How can a small helical protein grip a surface made largely of loops? On this glycosyltransferase from Corynebacterium sp. 13CS0277, aromatic rings and prolines lie among serines, histidines and backbone groups, so a binder must cover greasy patches without stranding polar atoms away from water.

The target sequence is: MRYPRRKRGYTQDMLSIREAAALVEPFFAGFPLSKYVMRHDDDIVFCPHSPQMVVGLHPVGVHRRTGELFIRTSSAAEFPDWYWNGTWELMEDAIADEESRS

The starting minibinder, our first working design, is: SEEERKEGLTDFVVVIINGMLSAVVNDPENDEETKKDLEEIKRLVAELFSAKDLEGQLAKIEKLVEKILKRLPDNKGYQELLEFVKRAKKPAAQ

A model of the two together, with the target as the first chain:
């Protein structure tokens, strides 16, 4: 795109949390996103908020530096440790935190 | 906050368990007793959002999955479900 906002620099090569959320929303089939996210390094994990069993509904992570999505296996033995030891936080708080660092 | 962490963890746990349940709900190996156990598991999972004792509620789910696995010891879907519920019950100290 010839006139868009320019390509991000070093720190701008990483998607914002809002941009990452937009990438995952189509995978949640119209269910709302959970208000909570988990950040780890440059990765962020989103969950749909659904108390009911829905086929094909699962958390989706984003590699924010590349824009690649990742869907972890259903085997708990293969989950990275940070899935279990990480901190779930309000998405709005995580956004505000990152905006305050610029 | 601890409340935010708990609510986010609950969303994560519920969606994963429901995904694993969807893989086994129509398994032709399910007999009538297993179907009854599955319905109870679904009820307990839905109640996780209001559970005061997340670990205790997950322990009830764990016991039902173990009951199913006594009947279907080689079923990979239920094996993976049990593995996840065990990890979700005690996520700390990893």
């Amino acid at each position: 795109m010839r006139y868009p906002r320019r390509k991000r620099g070093y720190t701008q090569d990483m998607l914002s949390i809002r941009e990452a959320a937009a990438l995952v929303e189509p995978f949640f089939a119209g269910f709302p996103l959970s208000k909570y996210v988990m950040r780890h390094d440059d990765d962020i994990v989103f969950c749909p908020h659904s108390p009911q069993m829905v086929v094909g509904l699962h958390p989706v992570g984003v590699h924010r530096r590349t824009g690649e999505l990742f869907i972890r296996t259903s085997s708990a033995a293969e989950f990275p440790d940070w899935y279990w030891n990480g901190t779930w936080e309000l998405m709005e708080d995580a956004i505000a935190d990152e905006e305050s660092r610029s | 906050s601890e409340e935010e962490r708990k609510e986010g963890l609950t969303d994560f746990v519920v969606v994963i368990i429901n995904g694993m349940l969807s893989a086994v709900v129509n398994d032709p190996e399910n007999d009538e007793e297993t179907k009854k156990d599955l319905e109870e598991i679904k009820r307990l999972v839905a109640e996780l959002f209001s559970a005061k004792d997340l670990e205790g509620q997950l322990a009830k789910i764990e016991k039902l999955v173990e009951k199913i696995l006594k009947r279907l010891p080689d079923n990979k879907g239920y094996q993976e479900l049990l593995e996840f519920v065990k990890r979700a019950k005690k996520p700390a100290a990893q």

All structures here, and all verdicts on whether binding rises, falls or holds, come from computation rather than measurement.

## Trial 1: Positions 5 and 8

What do Arg5Glu and Gly8Met do to the binder's first helix, where Arg5 grazes target Trp88 and Gly8 lies near target Tyr36 and Trp88?

Predicted binding is weaker. Met8 reaches both rings, but Glu5 has no lasting contact, the binder shifts, and its Glu4 leaves target Tyr36 and Leu90. The methionine may take up room its neighbor needs.

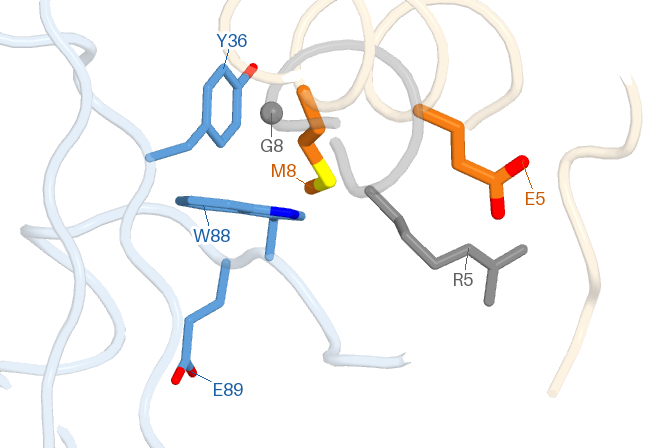
Gly8Met and Arg5Glu near target Tyr36 and Trp88, with old side chains gray, new ones orange and target residues blue. Throughout, dashed lines are the polar contacts of just the one model drawn; only those that persist from model to model count as bonds in the text.

## Trial 2: Positions 80 and 94

Glu80, in the fourth helix, brushes target Ser74, and the terminal Gln94 brushes target Asp81 and Asn85. What follows from Glu80Leu and Gln94His?

Computed binding holds about level, and neither is kept. Leu80 rests against target Ser74 and Ser75, while His94 finds no regular partner. Covering polar serines with hydrocarbon probably earns little.

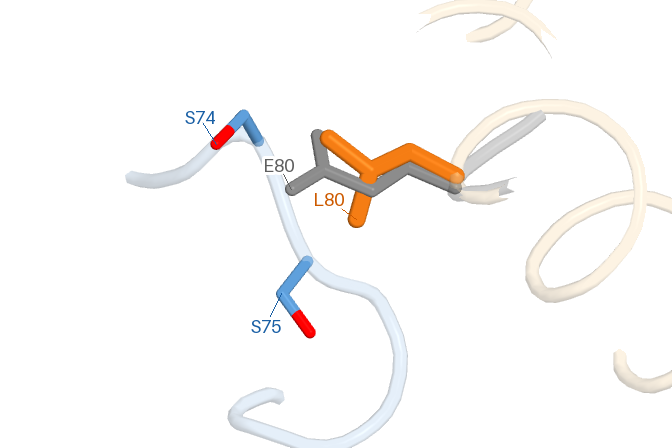
Glu80Leu beside target Ser74 and Ser75.

## Trial 3: Positions 8 and 83

What if Gly8Met, beside target Tyr36 and Trp88, comes with Glu83Lys, whose glutamate skims target Ser75, Ala76 and Ala77?

This variant is predicted to bind worse. Lys83 makes no stable contact. Met8 again meets the rings while binder Glu4 loses its hold, strengthening the suspicion of crowding.

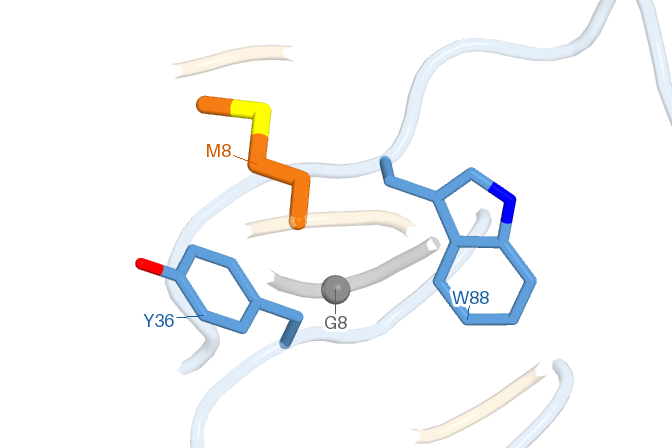
Gly8Met beside target Tyr36 and Trp88.

## Trial 4: Positions 9 and 84

Binder Leu9 just reaches target Trp88, and binder Phe84 lies against target Ala76, Phe79 and Trp84. How do Leu9Ile and Phe84Leu fare?

Predicted binding is essentially unchanged, so the working design stays. Leu84 gives up target Phe79, but binder Phe12 picks up target Trp84, perhaps compensating. Ile9 remains peripheral.

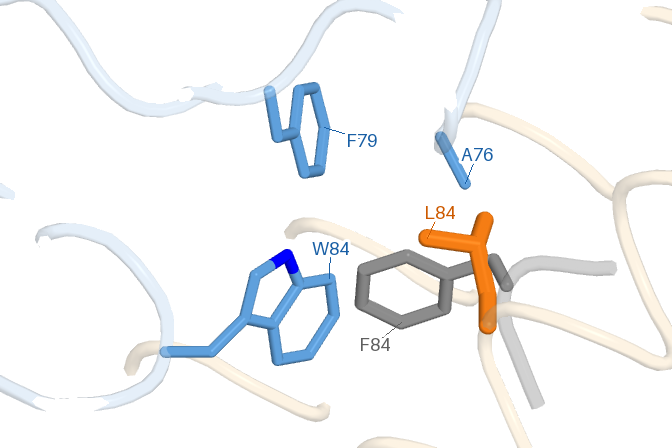
Phe84Leu among target Ala76, Phe79 and Trp84.

## Trial 5: Positions 15 and 18

Val15 nestles among target Pro48, Leu57, His58 and Pro59, while Asn18 touches target Met53 and hydrogen-bonds to the backbone of Pro51. What comes of Val15Leu with Asn18Val?

The modelled interface deteriorates sharply, with no reliable placement of the binder. Leucine may be too large here, and valine's side chain cannot hydrogen-bond; either could be responsible.

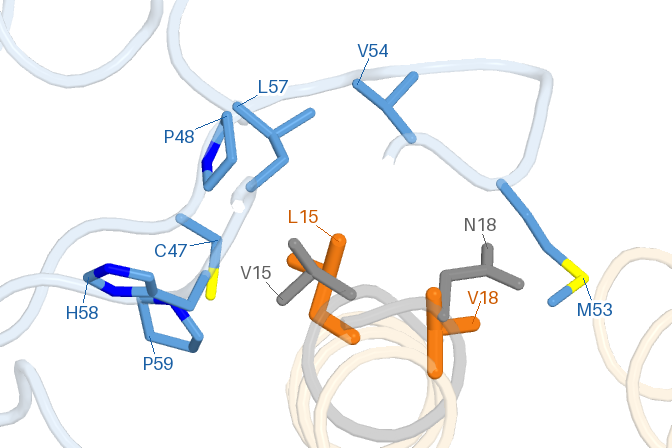
Val15Leu and Asn18Val near target Pro48, Met53, Leu57, His58 and Pro59.

## Trial 6: Positions 12 and 84

Binder Phe12 sits among target Cys47, Pro59, Phe79, Tyr83 and Trp88, and binder Phe84 against target Ala76, Phe79 and Trp84. What happens with Phe12Val and Phe84Ile?

Computed binding goes down. Val12 retains only target Cys47 and Trp88, and Ile84 misses target Phe79. The smaller side chains probably leave this aromatic patch underfilled.

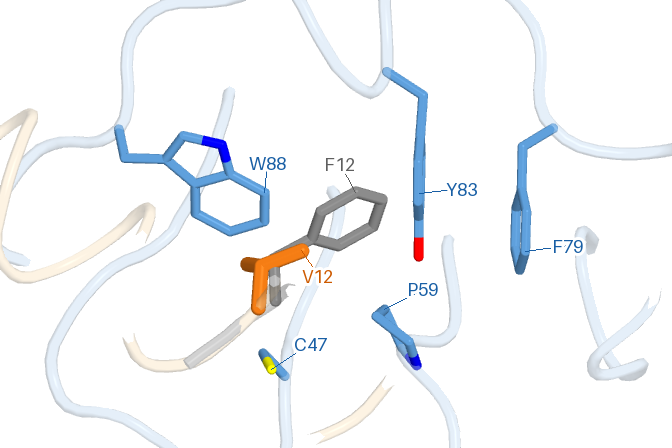
Phe12Val among target Cys47, Pro59, Phe79, Tyr83 and Trp88.

## Trial 7: Positions 8 and 22

Ser22 leans on target Met53 and Val55. How does Ser22Glu combine with Gly8Met, near target Tyr36 and Trp88?

The design is predicted to bind more weakly, and its position on the target becomes uncertain. A charge beside nonpolar side chains may be costly, though Met8 is also a suspect.

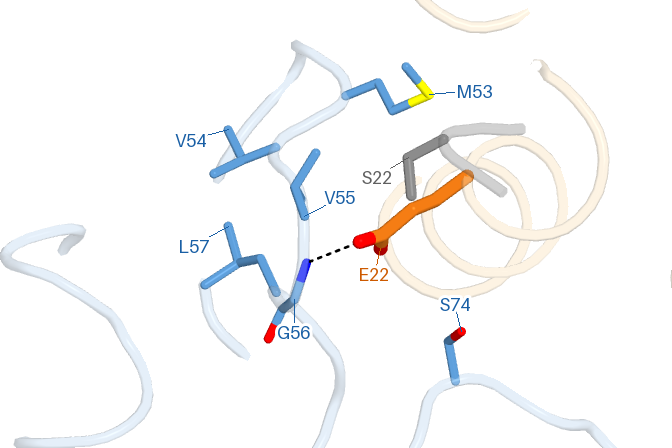
Ser22Glu near target Met53 and Val55.

## Trial 8: Positions 12 and 18

What results from Phe12Arg, in the pocket lined by target Cys47, Pro59 and aromatic rings, together with Asn18Gln, whose asparagine bonds to target Pro51's backbone?

Predicted binding is far weaker, and no trustworthy arrangement emerges. Burying arginine's charge is probably expensive, and the longer glutamine may also misplace its amide.

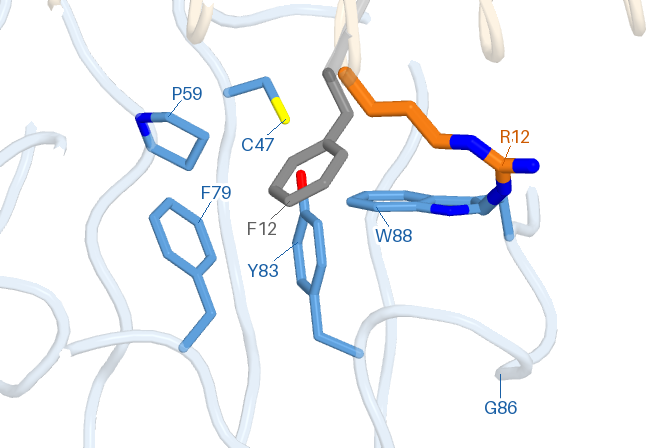
Phe12Arg near target Cys47, Pro59, Tyr83 and Trp88.

## Trial 9: Positions 11 and 49

Asp11 hydrogen-bonds to target Ser34 and His49, while binder Phe49, in the second helix, touches target His49 and Pro51. Where do Asp11Gln and Phe49His lead?

Computed binding scarcely moves, and both are set aside. Gln11 keeps the bond to target Ser34 and trades target His49 for contact with Tyr36. The binder's new histidine has no consistent partner, so Phe49's packing seems dispensable.

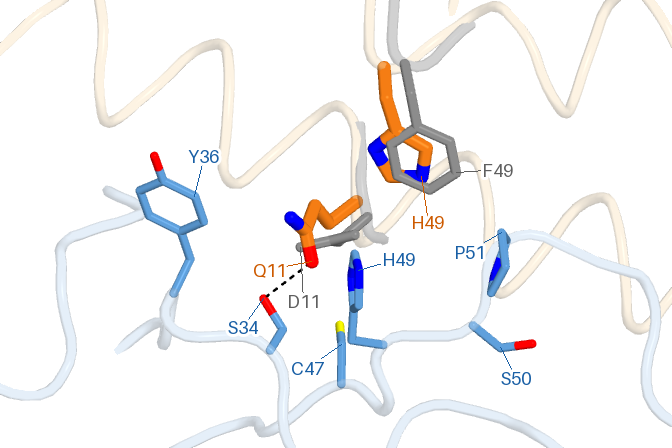
Asp11Gln and Phe49His near target Ser34, Tyr36, His49 and Pro51.

## Trial 10: Positions 15 and 84

Val15 contacts target Pro48, Leu57, His58 and Pro59; binder Phe84 contacts target Ala76, Phe79 and Trp84. What is the effect of Val15Ser and Phe84Tyr?

The pair is predicted to bind more tightly and enters the working design. Ser15 still touches both prolines, and Tyr84 keeps phenylalanine's partners. Binder Leu9, Ala46 and Glu80 now settle against target Trp88, Pro51 and Ser75, respectively. A smaller residue at 15 may let the binder seat differently, but the credit cannot be divided.

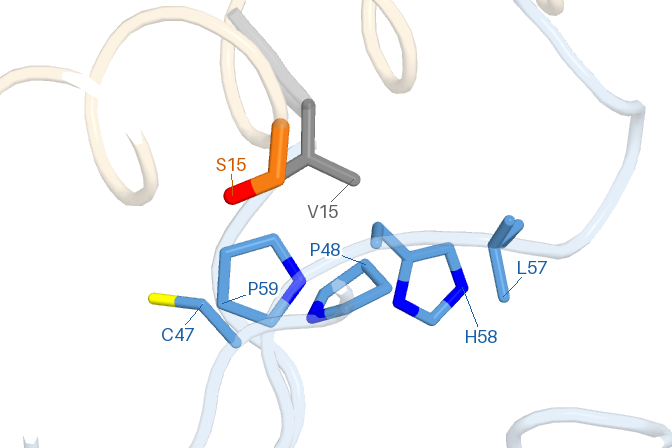
Val15Ser among target Pro48, Leu57, His58 and Pro59.

## Trial 11: Positions 9 and 12

Leu9 now rests on target Trp88, and Phe12 on target Cys47, Pro59, Tyr83 and Trp88. What about Leu9Ile with Phe12Leu?

Computed binding drops steeply. Ile9 keeps its partner, but Leu12 loses target Pro59. Since Leu9Ile appeared without apparent harm in trial 4, the missing ring is the likelier cause: leucine is greasy too, but lacks its flat face and reach.

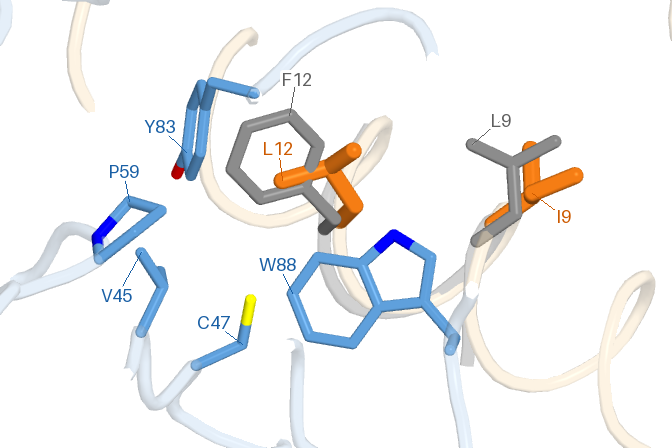
Phe12Leu and Leu9Ile near target Cys47, Pro59, Tyr83 and Trp88.

## Trial 12: Positions 64 and 80

Leu64, in the third helix, has no regular target contact; Glu80 touches target Ser75 and hydrogen-bonds to Ala76's backbone. What do Leu64Ser and Glu80Asp bring?

The modelled interface improves, and both are carried forward. Asp80 bonds to the backbones of target Ser75 and Ala76 and touches Ser74. Binder Asn18 gains a bond to target Val54's backbone, although binder Ser22 leaves target Met53 and Val55. The shorter acid plausibly fits these backbone groups better. Ser64 stays off the interface, but could act indirectly.

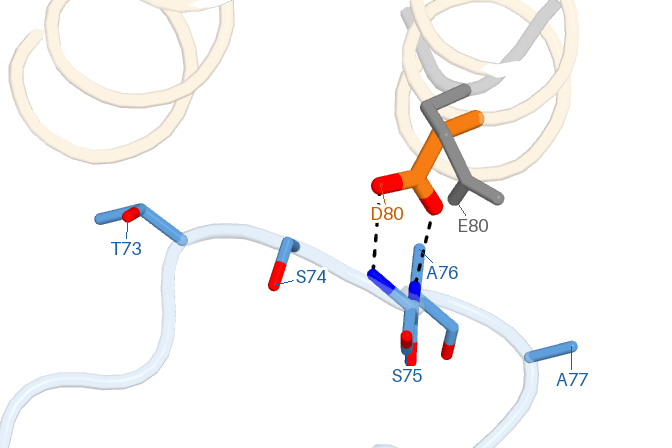
Glu80Asp beside target Ser74, Ser75 and Ala76.

## Trial 13: Positions 8 and 15

Ser15 now touches target Pro48, His58 and Pro59, and Gly8 still skirts target Tyr36 and Trp88. How does Gly8Met with Ser15Ala turn out?

It is predicted to bind much worse. Ala15 keeps serine's neighbors, and binder Glu7 gains a salt bridge to target Lys35. But as Met8 meets target Tyr36 and Trp88, binder Glu4 and Leu9 lose them. Crowding seems likely, though serine's hydroxyl may matter too.

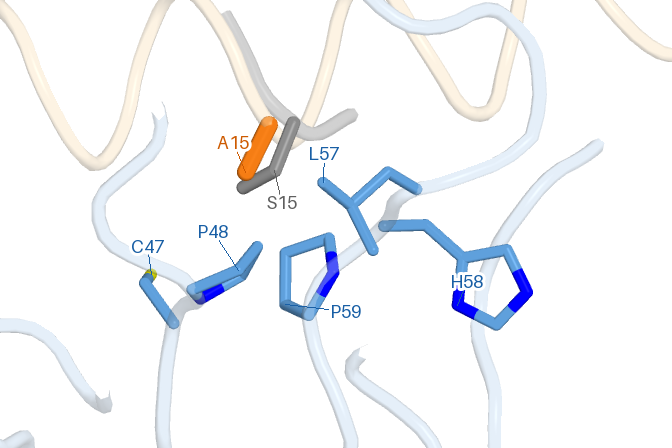
Ser15Ala among target Pro48, His58 and Pro59.

## Trial 14: Positions 4 and 88

Glu4 lies on target Tyr36 and Leu90, and binder Ala88 grazes target Trp84. What do Glu4Arg and Ala88Thr offer?

Predicted binding weakens. Both new residues keep the old partners, so local contacts leave this unexplained. Farther away, binder Asp80 loses its bond to target Ser75.

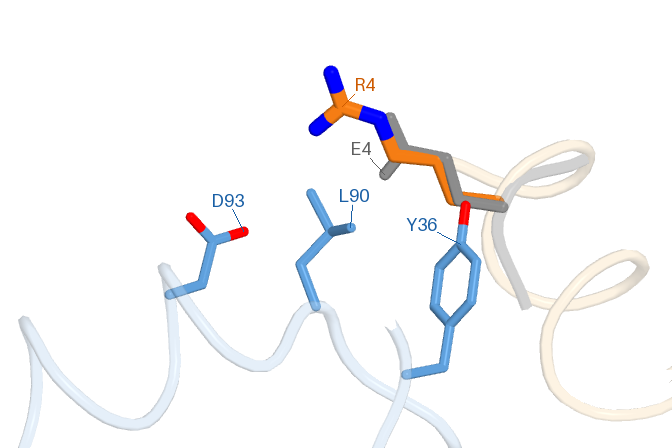
Glu4Arg near target Tyr36, Leu90 and Asp93.

## Trial 15: Positions 4 and 83

With Glu4 on target Tyr36 and Leu90, and binder Glu83 now against target Ala76 and Ala77, what follows from Glu4Asp and Glu83Ser?

The modelled interface deteriorates. Asp4 keeps its packing but sits near the negative charge of target Asp93, and Ser83 only skims target Ala76. Repulsion and lost reach may both contribute.

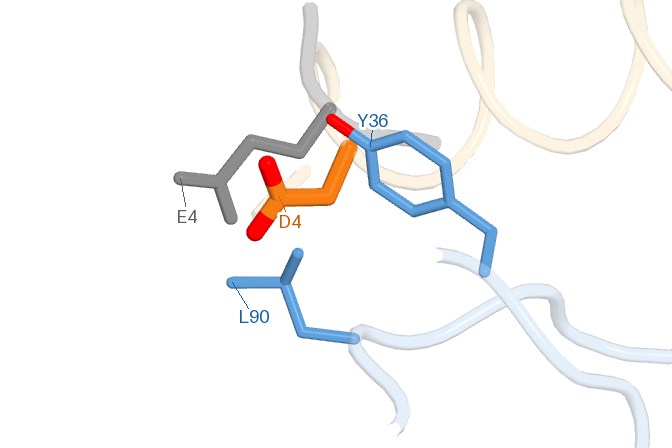
Glu4Asp beside target Tyr36 and Leu90.

## Trial 16: Positions 5 and 84

Arg5 brushes target Thr87 and Trp88, while binder Tyr84 contacts target Ala76, Phe79 and Trp84. What happens with Arg5Trp and Tyr84Trp?

Computed binding goes down heavily. Trp5 packs against target Trp88, but the tryptophan at binder position 84 misses target Ala76. Binder Asp80 loses its bond to target Ser75, and binder Arg87 its salt bridge to target Asp81. The larger ring may push the fourth helix out of place.

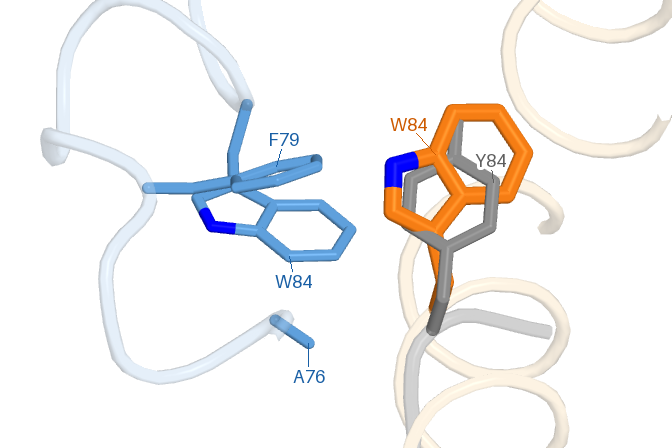
Tyr84Trp among target Ala76, Phe79 and Trp84.

## What the target asks for

The best design comes from trial 12. It carries Val15Ser, Leu64Ser, Glu80Asp and Phe84Tyr, and is predicted to bind far better than the start, with a confidently modelled interface.

Its sequence is: SEEERKEGLTDFVVSIINGMLSAVVNDPENDEETKKDLEEIKRLVAELFSAKDLEGQLAKIEKSVEKILKRLPDNKGYQDLLEYVKRAKKPAAQ

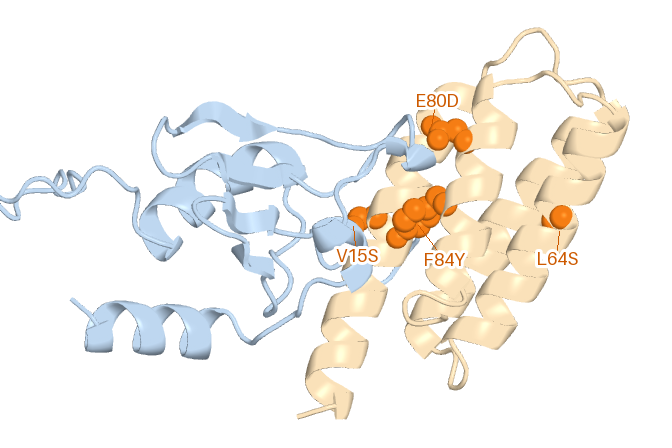
The final complex, with the target pale blue, the binder pale orange and side chains that differ from the start as orange spheres.

Because changes came in pairs, preferences at single positions are inferences. The predictions favor an interface carried by the first and fourth helices, with phenylalanine at binder position 12 filling the pocket of target Cys47, Pro59, Tyr83 and Trp88. They favor a small serine at 15 and tyrosine at 84, the latter against target Ala76, Phe79 and Trp84. Short polar side chains, the binder's Asn18 and Asp80, suit the target's backbone groups, and glutamates are best retained at binder positions 4 and 83.

The same predictions argue against methionine at 8, aliphatic or charged residues at 12, leucine at 15, glutamate at 22 and tryptophan at 84. Above all, they discourage adding bulk that gains a contact while dislodging the contacts around it.